# Nanobody design against a peptidylprolyl isomerase

The target was a peptidylprolyl isomerase, a type of enzyme that speeds cis-trans isomerization of the peptide bond preceding proline.

Target sequence: MGVTKETITPGNGTNYPKPGDTVTMHYTGTLENGKKFDSSRDRNEYFVTKIGVGKVIKGWDEGVPQMSLGERAKLTITPDYGYGAAGVGNGLIPGNATLIFDVELIKIN

Starting nanobody: QVQLQESGGGLVQSGGSLRLSCAASRNIDDLSVMGWYRQAPGNQRELVASINRLGIIKYVDSVKGRFTISRDIAENTVYLQMNSLNPEDTAVYYCKGELIRGLEIDDYWGKGTQVTVSS

A model of the two together, with the target as the first chain:
């Protein structure tokens, strides 16, 4: 239930984001069937946001703090920790979708 | 930051056609959803048509069969082809872009272009 993390590339194992920290990331989001719906990597643009404060989906707010600086990980996010029954983007992410994010934590603060 | 600029509005007779263009300051393929909205005086701004990154298109019922939204990624431009216009289509038409990142939805609006349909 919620979010699970599978490490792809280990981080430094010592520096983890705390609620309210600003994180700099790359991500690629896919549906369970492998269909990509978004990627900061395709835009060649880091994603910068506050973590742990409700600015991002719950799966990220709970999953990204489990990553240490430099880590790349796969986050698998249930619909209730994602975009729920409504989805987003006029079908870009359908309702009740499990989300798979390949996330790389580049910078904390 | 994305800047959007509409063009192609004007005065047209009922039954006529216009093509609106929305030029973007960055690659429109980066945006999650692009769309056209319109606002007649005294009314709320309403969706006319949208197209998302996957090519899924929505139209409001009153324009189906008459309006066509499309994108030219090479030109960073979104179009609205408006055929069989009637006076009820008179409004300021706005281009909108959305970038969806988590719960952060960044909305970018153009300044609008007037479309006036005379009877």
């Amino acid at each position: 239930m919620g979010v699970t993390k599978e490490t792809i590339t280990p981080g430094n194992g010592t520096n983890y984001p705390k609620p309210g920290d600003t994180v700099t990331m790359h991500y690629t989001g896919t549906l369970e069937n492998g269909k990509k719906f978004d990627s900061s990597r395709d835009r060649n643009e880091y994603f910068v946001t506050k973590i742990g404060v409700g600015k991002v989906i719950k799966g990220w707010d709970e999953g990204v703090p489990q990553m240490s600086l430099g880590e790349r990980a796969k986050l698998t996010i249930t619909p209730d920790y994602g975009y729920g029954a409504a989805g987003v983007g006029n079908g870009l992410i359908p309702g009740n979708a499990t989300l798979i994010f390949d996330v790389e934590l580049i910078k904390i603060n | 930051q994305v800047q959007l600029q509409e063009s192609g509005g004007g005065l047209v007779q009922s039954g006529g056609s216009l093509r609106l263009s929305c030029a973007a300051s960055r690659n429109i393929d980066d945006l999650s959803v692009m769309g056209w909205y319109r606002q007649a005086p005294g009314n709320q701004r309403e969706l006319v048509a949208s197209i998302n990154r996957l090519g899924i298109i929505k139209y409001v019922d009153s324009v189906k069969g008459r309006f066509t939204i499309s994108r030219d990624i090479a030109e960073n431009t979104v179009y609205l082809q408006m055929n069989s216009l009637n006076p009820e289509d008179t409004a300021v038409y706005y281009c909108k872009g959305e970038l969806i990142r988590g719960l952060e939805i960044d909305d970018y609006w153009g300044k609008g272009t007037q479309v006036t349909v005379s009877s």

Numbering runs sequentially along each chain, with no antibody scheme. The target's site included an aromatic and aliphatic pocket (Y27, F47, V56, I57, W60, Y83, F101), a charged rim (K35, K36, D38, D42, R43, E45) and a glycine-rich loop from V88 to L92.

The structures were predicted, and every binding outcome was computed from them, not measured. Each mutant was built from the best design so far, the incumbent, and compared with it. All replacements were in the nanobody.

## CDR3 and the pocket

The prediction was that G102L strengthened binding. Glycine at this CDR3 position had offered only a backbone hydrogen bond to the target's Y83. Leucine kept that bond and packed against the target's Y27, F47, V56, I57, W60 and F101, so burying a nonpolar side chain in the pocket probably explains the gain. This mutant became the incumbent.

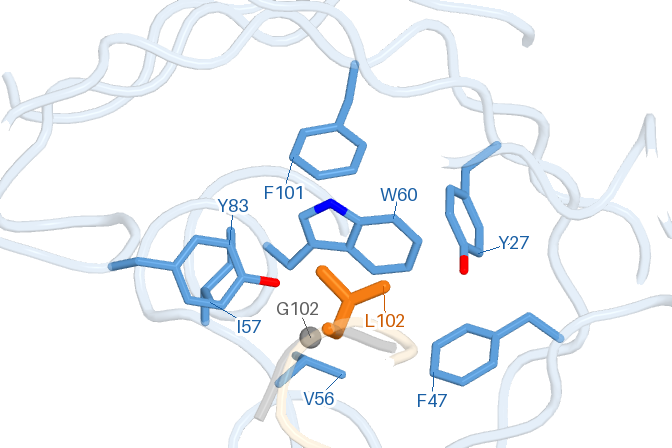
G102L among target Y27, F47, V56, I57, W60, Y83 and F101, with the old side chain gray, the new one orange and target residues blue. Dashes in these pictures mark polar contacts in a single prediction; the text counts only contacts that most of the models share.

For D30N with L103K, the predicted effect on binding was favorable. In CDR1, aspartate had rested against the target's R43; asparagine also met D42 and hydrogen-bonded to its backbone. In CDR3, lysine kept leucine's contacts with the target's K55, V56 and I57, gave up Y83 and bonded to the G54 backbone. The nanobody's R53 also switched its salt bridge from target D38 to D42. Either replacement could have supplied the gain, and both were carried forward.

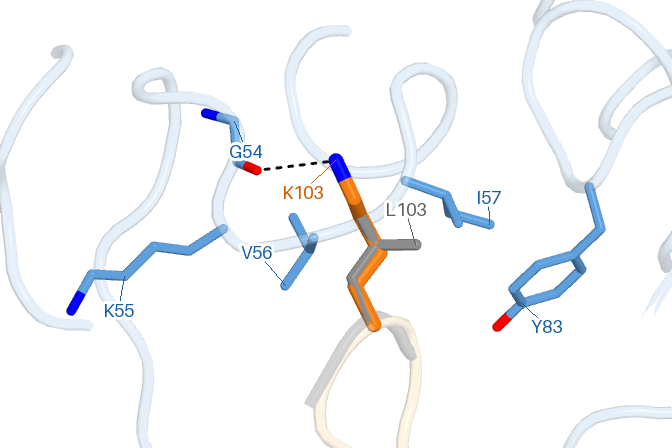
L103K beside target G54, K55, V56, I57 and Y83.

L102G with K103L amounted to a large downgrade in predicted binding. Restoring the original CDR3 kept the backbone bond to the target's Y83 but removed the side chain from the pocket, while position 103 traded its bond to target G54 for one to K55. The emptied pocket was the likely main cost, though the two reversions were not separated. The incumbent stayed.

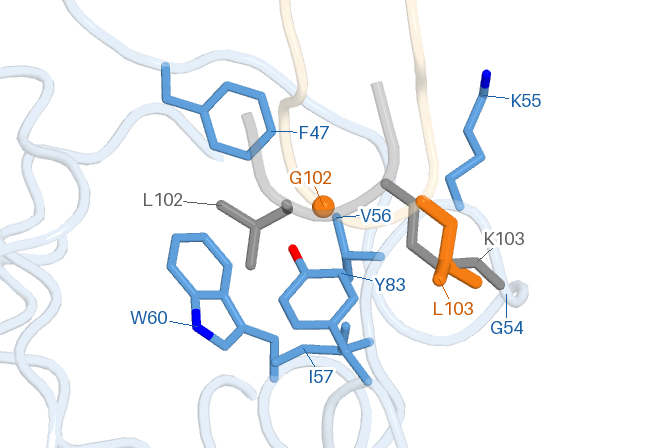
L102G and K103L with target F47, G54, K55, V56, I57, W60 and Y83.

## CDR2 and the glycine-rich loop

The model suggested that N52T left affinity higher than before. Asparagine had hydrogen-bonded to the backbone of the target's G89 and N90 and touched L92. Threonine kept only the L92 contact, while the neighboring nanobody R53 came to rest on target F37. The contacts do not readily explain a gain despite lost hydrogen bonds, though a compact, branched side chain may have seated CDR2 better. N52T joined the incumbent.

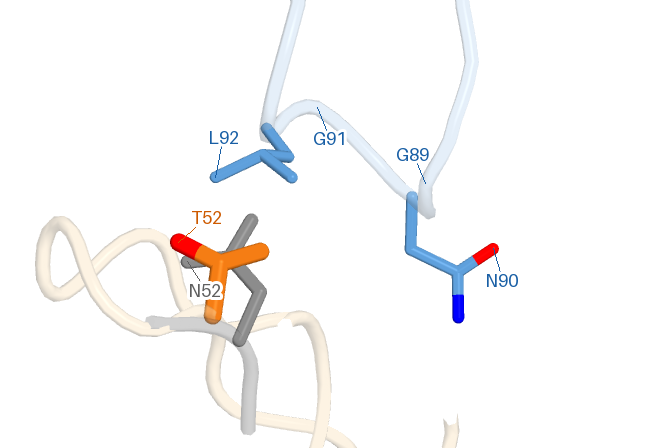
N52T against target G89, N90, G91 and L92.

## The pocket and its rim

According to the prediction, L102F made the nanobody worse at holding the target. Phenylalanine reached the same pocket residues as leucine and kept the bond to target Y83. However, the nanobody's K103 lost target I57, and its E104 lost F47. The larger, rigid ring may have nudged the rest of CDR3 out of place. Leucine was kept.

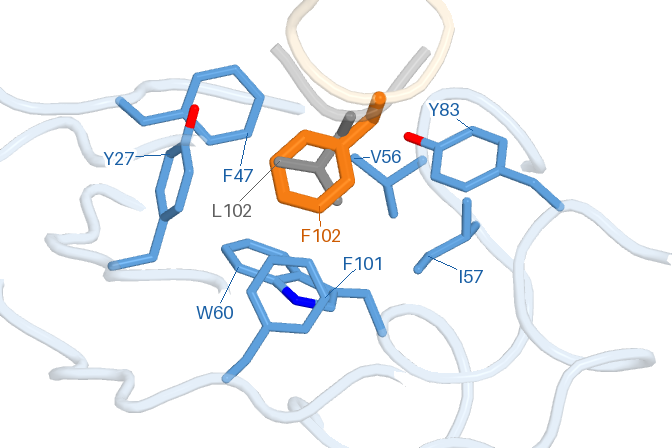
L102F among target Y27, F47, V56, I57, W60, Y83 and F101.

R101W was expected to weaken binding greatly. This CDR3 arginine had lain against the target's R43 and F47, despite sharing R43's charge. Tryptophan touched both, but contacts shifted elsewhere: the nanobody's N30 stopped packing against target D42, and its R53 left F37. Relieving the apparent repulsion brought no net benefit, and the replacement was dropped.

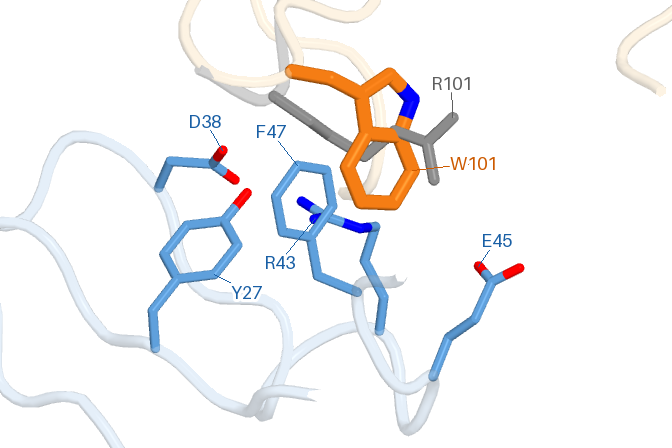
R101W near target Y27, D38, R43, E45 and F47.

## Target N90

For S50R, the computed effect was strongly unfavorable. The CDR2 serine had hydrogen-bonded to the target's N90. Arginine pressed against N90 and bonded to its backbone, so the contacts alone do not explain the loss. A long side chain may have crowded a spot suited to a small one. Serine remained.

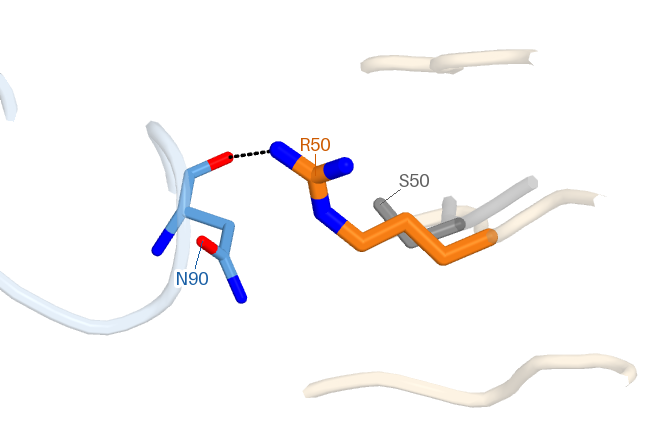
S50R next to target N90.

## The charged rim and the adjoining pocket

R101Y came out as a major downgrade to modelled binding. Tyrosine retained arginine's contact with the target's F47 but lost R43, and the nanobody's E104 slipped off F47. As with tryptophan, an aromatic ring seemed a poor substitute for a flexible, positive side chain, and the incumbent stood.

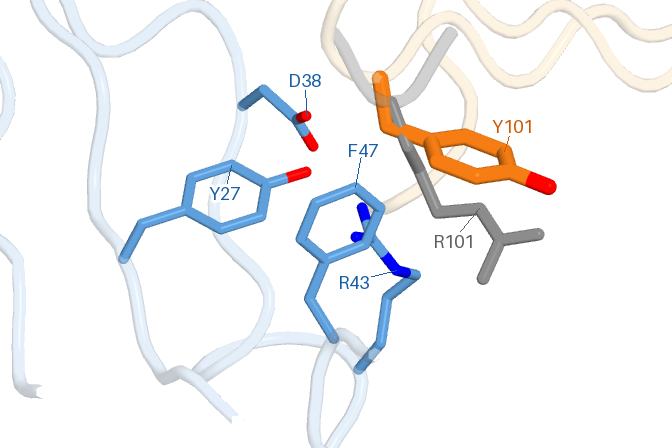
R101Y near target Y27, D38, R43 and F47.

The model put affinity far lower after R26Y with R101S. In CDR1, arginine had formed a salt bridge with the target's E45, whereas tyrosine only grazed R43. Serine at 101 reached the target's F47 but not R43, and the nanobody's E104 again lost F47. The mutant removed two positive charges near an acidic stretch of the rim, but the blame could not be divided. Neither replacement was kept.

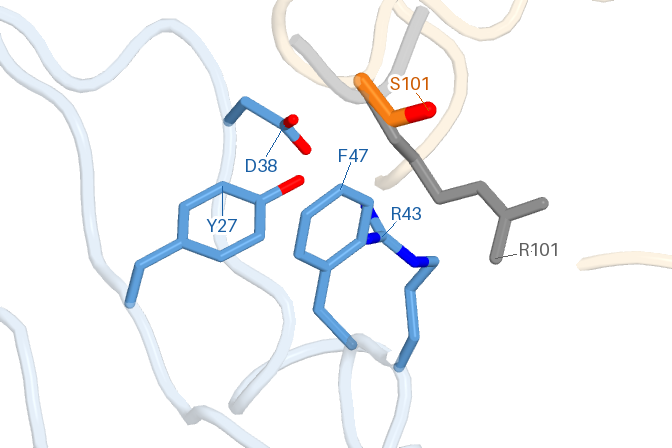
R101S near target Y27, D38, R43 and F47.

R53N with R101K was predicted to make the nanobody worse at holding the target. Asparagine in CDR2 exchanged arginine's salt bridge with target D42 and its packing on F37 for a hydrogen bond to the F37 backbone. Lysine at 101 kept the target's R43 and F47 and added a salt bridge to E45, though the nanobody's E104 lost F47. This was milder than the earlier losses involving 101, perhaps because length and charge survived. The pair was set aside.

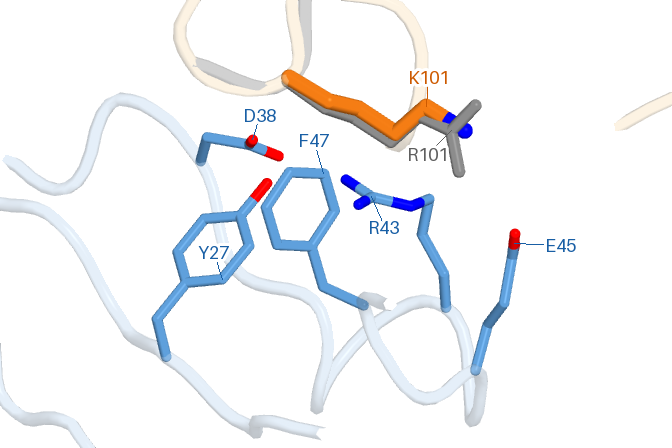
R101K near target Y27, D38, R43, E45 and F47.

The prediction for N30R with L102Y was much weaker binding. The mutant could not be placed reliably on the target, so its contacts were unknown. Arginine replaced a hydrogen-bonding partner of target D42 and could have repelled R43, while tyrosine would bring a ring and a hydroxyl to the pocket that leucine had filled. Either might have been responsible, and both were discarded.

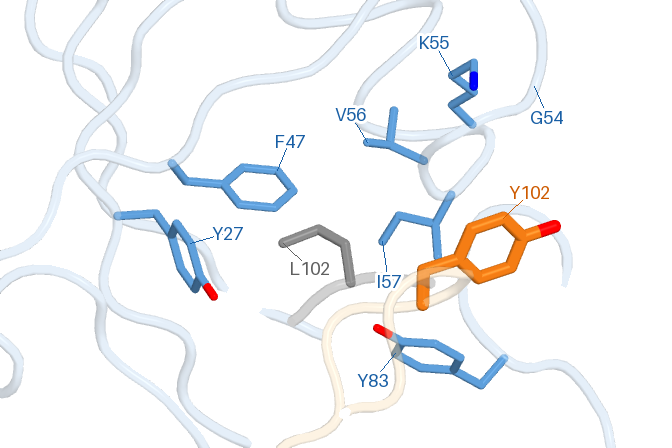
L102Y laid onto the incumbent's pose, with target Y27, F47, G54, K55, V56, I57 and Y83.

R101D was strongly unfavorable in the calculation. No trustworthy pose emerged to compare with arginine's packing on the target's R43 and F47. Aspartate might seem a natural partner for R43, but it is short, and the target's D38 and E45 lay nearby. Taken together, the replacements at 101 suggested a preference for both reach and positive charge. Arginine stayed.

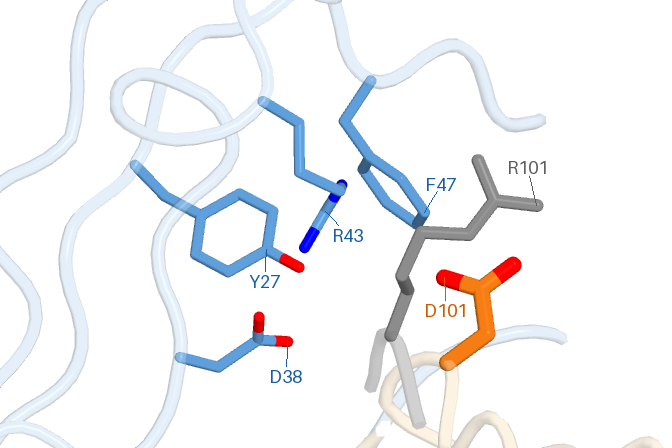
R101D near target Y27, D38, R43 and F47.

## CDR2 and CDR3 across the site

R53M counted as a downgrade to predicted binding. Methionine kept the contact with target F37, added L92 and removed a positive charge near K36. It could not make the salt bridge to D42, however, and the nanobody's I56 lost target G91. Extra nonpolar contact apparently did not repay those losses, so it was not adopted.

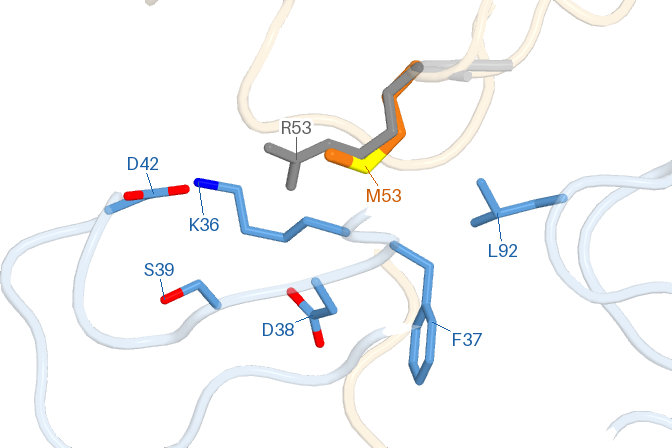
R53M with target K36, F37, D38, S39, D42 and L92.

The model suggested that S50L left affinity far lower than before. Leucine touched the target's N90 without serine's hydrogen bond. The nanobody's K58 gained a bond to the N90 backbone, but its L102 lost target Y27 and its N30 no longer packed against D42. With both arginine and leucine faring badly, bulk at 50 seemed the common problem. Serine was retained.

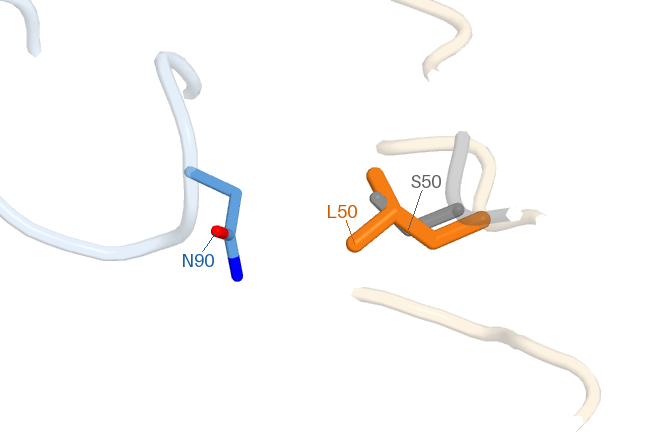
S50L next to target N90.

According to the prediction, L54S with L102K made the nanobody much worse at holding the target. The model found no dependable binding arrangement. Serine shortened a CDR2 leucine that had lain against the target's K35 and L92, and lysine would have to bury a charge in the nonpolar pocket. The second is usually costly, but neither was tested alone, and neither was kept.

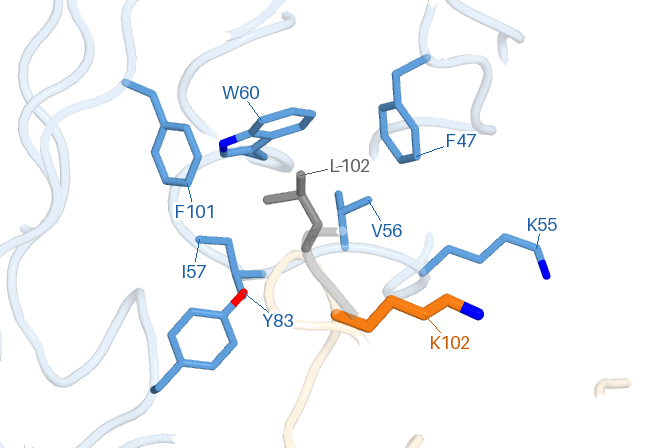
L102K among target F47, K55, V56, I57, W60, Y83 and F101.

R53N alone was expected to weaken binding. Asparagine again bonded to the backbone of target F37, giving up the packing on that residue and the D42 salt bridge. It could therefore account for the earlier loss alongside R101K, hinting that lysine at 101 had cost little. Asparagine and methionine both pointed to the value of the salt bridge, and arginine remained.

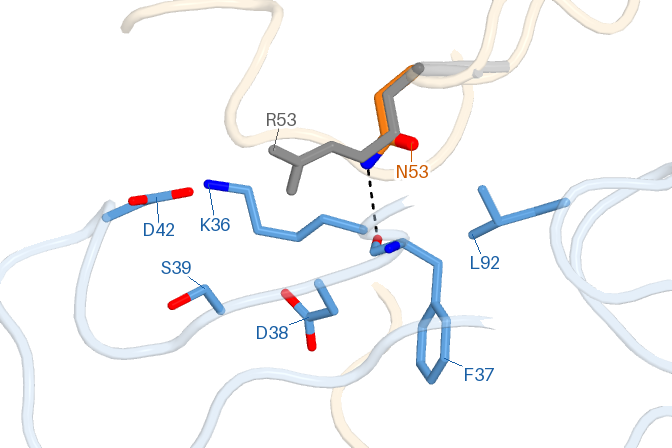
R53N with target K36, F37, D38, S39, D42 and L92.

For S32I with L102Y, the predicted effect was strongly unfavorable, and the pose was too uncertain to interpret. The CDR1 serine had only brushed the target's L92, whereas the leucine had occupied the pocket. Both mutants containing L102Y lost a reliable pose, which cast suspicion on tyrosine, although each carried another replacement. The incumbent was unchanged.

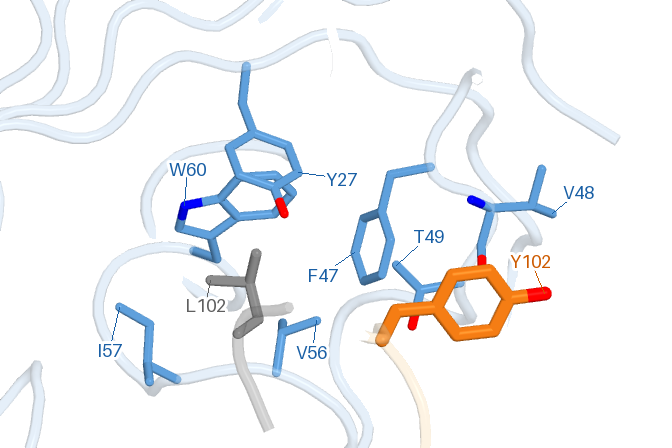
L102Y laid onto the incumbent's pose, with target Y27, F47, V48, T49, V56, I57 and W60.

## Along the glycine-rich loop

I100N was a steep downgrade in modelled binding. The CDR3 isoleucine had packed against the target's V88, while asparagine made only glancing contact with D38, V88 and G89. The nanobody's R53 and I56 also lost their packing on target F37 and G91, respectively. A nonpolar contact at 100 probably helped seat CDR2 as well, and isoleucine was kept.

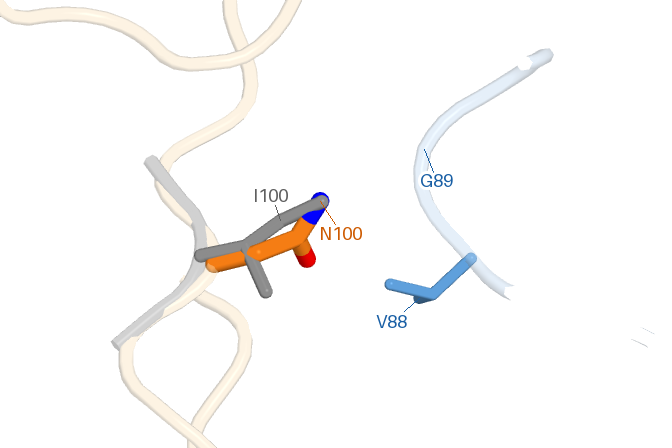
I100N beside target V88 and G89.

The model suggested that I56T left affinity about where it was. Threonine touched the target's G91 just as isoleucine had, and the nanobody's L54 took over contact with target F37 from R53. This CDR2 position seemed to tolerate a smaller, more polar residue, but with no clear gain the incumbent stayed.

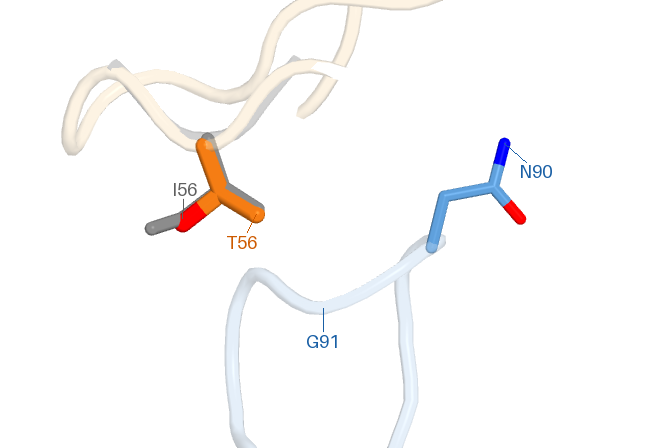
I56T beside target N90 and G91.

## What the target favored

The best design carried D30N, N52T, G102L and L103K. It was predicted to bind far better than the starting nanobody, with a confidently modelled interface.

Final sequence: QVQLQESGGGLVQSGGSLRLSCAASRNIDNLSVMGWYRQAPGNQRELVASITRLGIIKYVDSVKGRFTISRDIAENTVYLQMNSLNPEDTAVYYCKGELIRLKEIDDYWGKGTQVTVSS

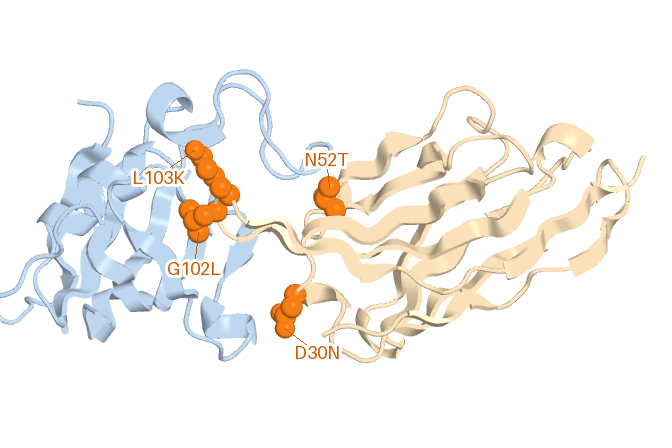
The final complex, with the target pale blue, the nanobody pale orange and side chains that differ from the start as orange spheres.

The predictions favored a CDR3 with leucine at 102 filling the target's nonpolar pocket, a long, positive side chain at 101 against target R43 and F47, and isoleucine at 100 against V88. In CDR2, they favored a small hydrogen-bonding serine at 50 facing target N90, threonine at 52 against L92, and arginine at 53 paired with D42. N30 and K103, both bonding to target backbone, helped as a pair, while position 56 appeared permissive.

The predictions argued against glycine or phenylalanine at 102 and, less directly, tyrosine or lysine there. They also disfavored aromatic or acidic residues at 101, bulk at 50, loss of the charge at 53 and a polar asparagine at 100.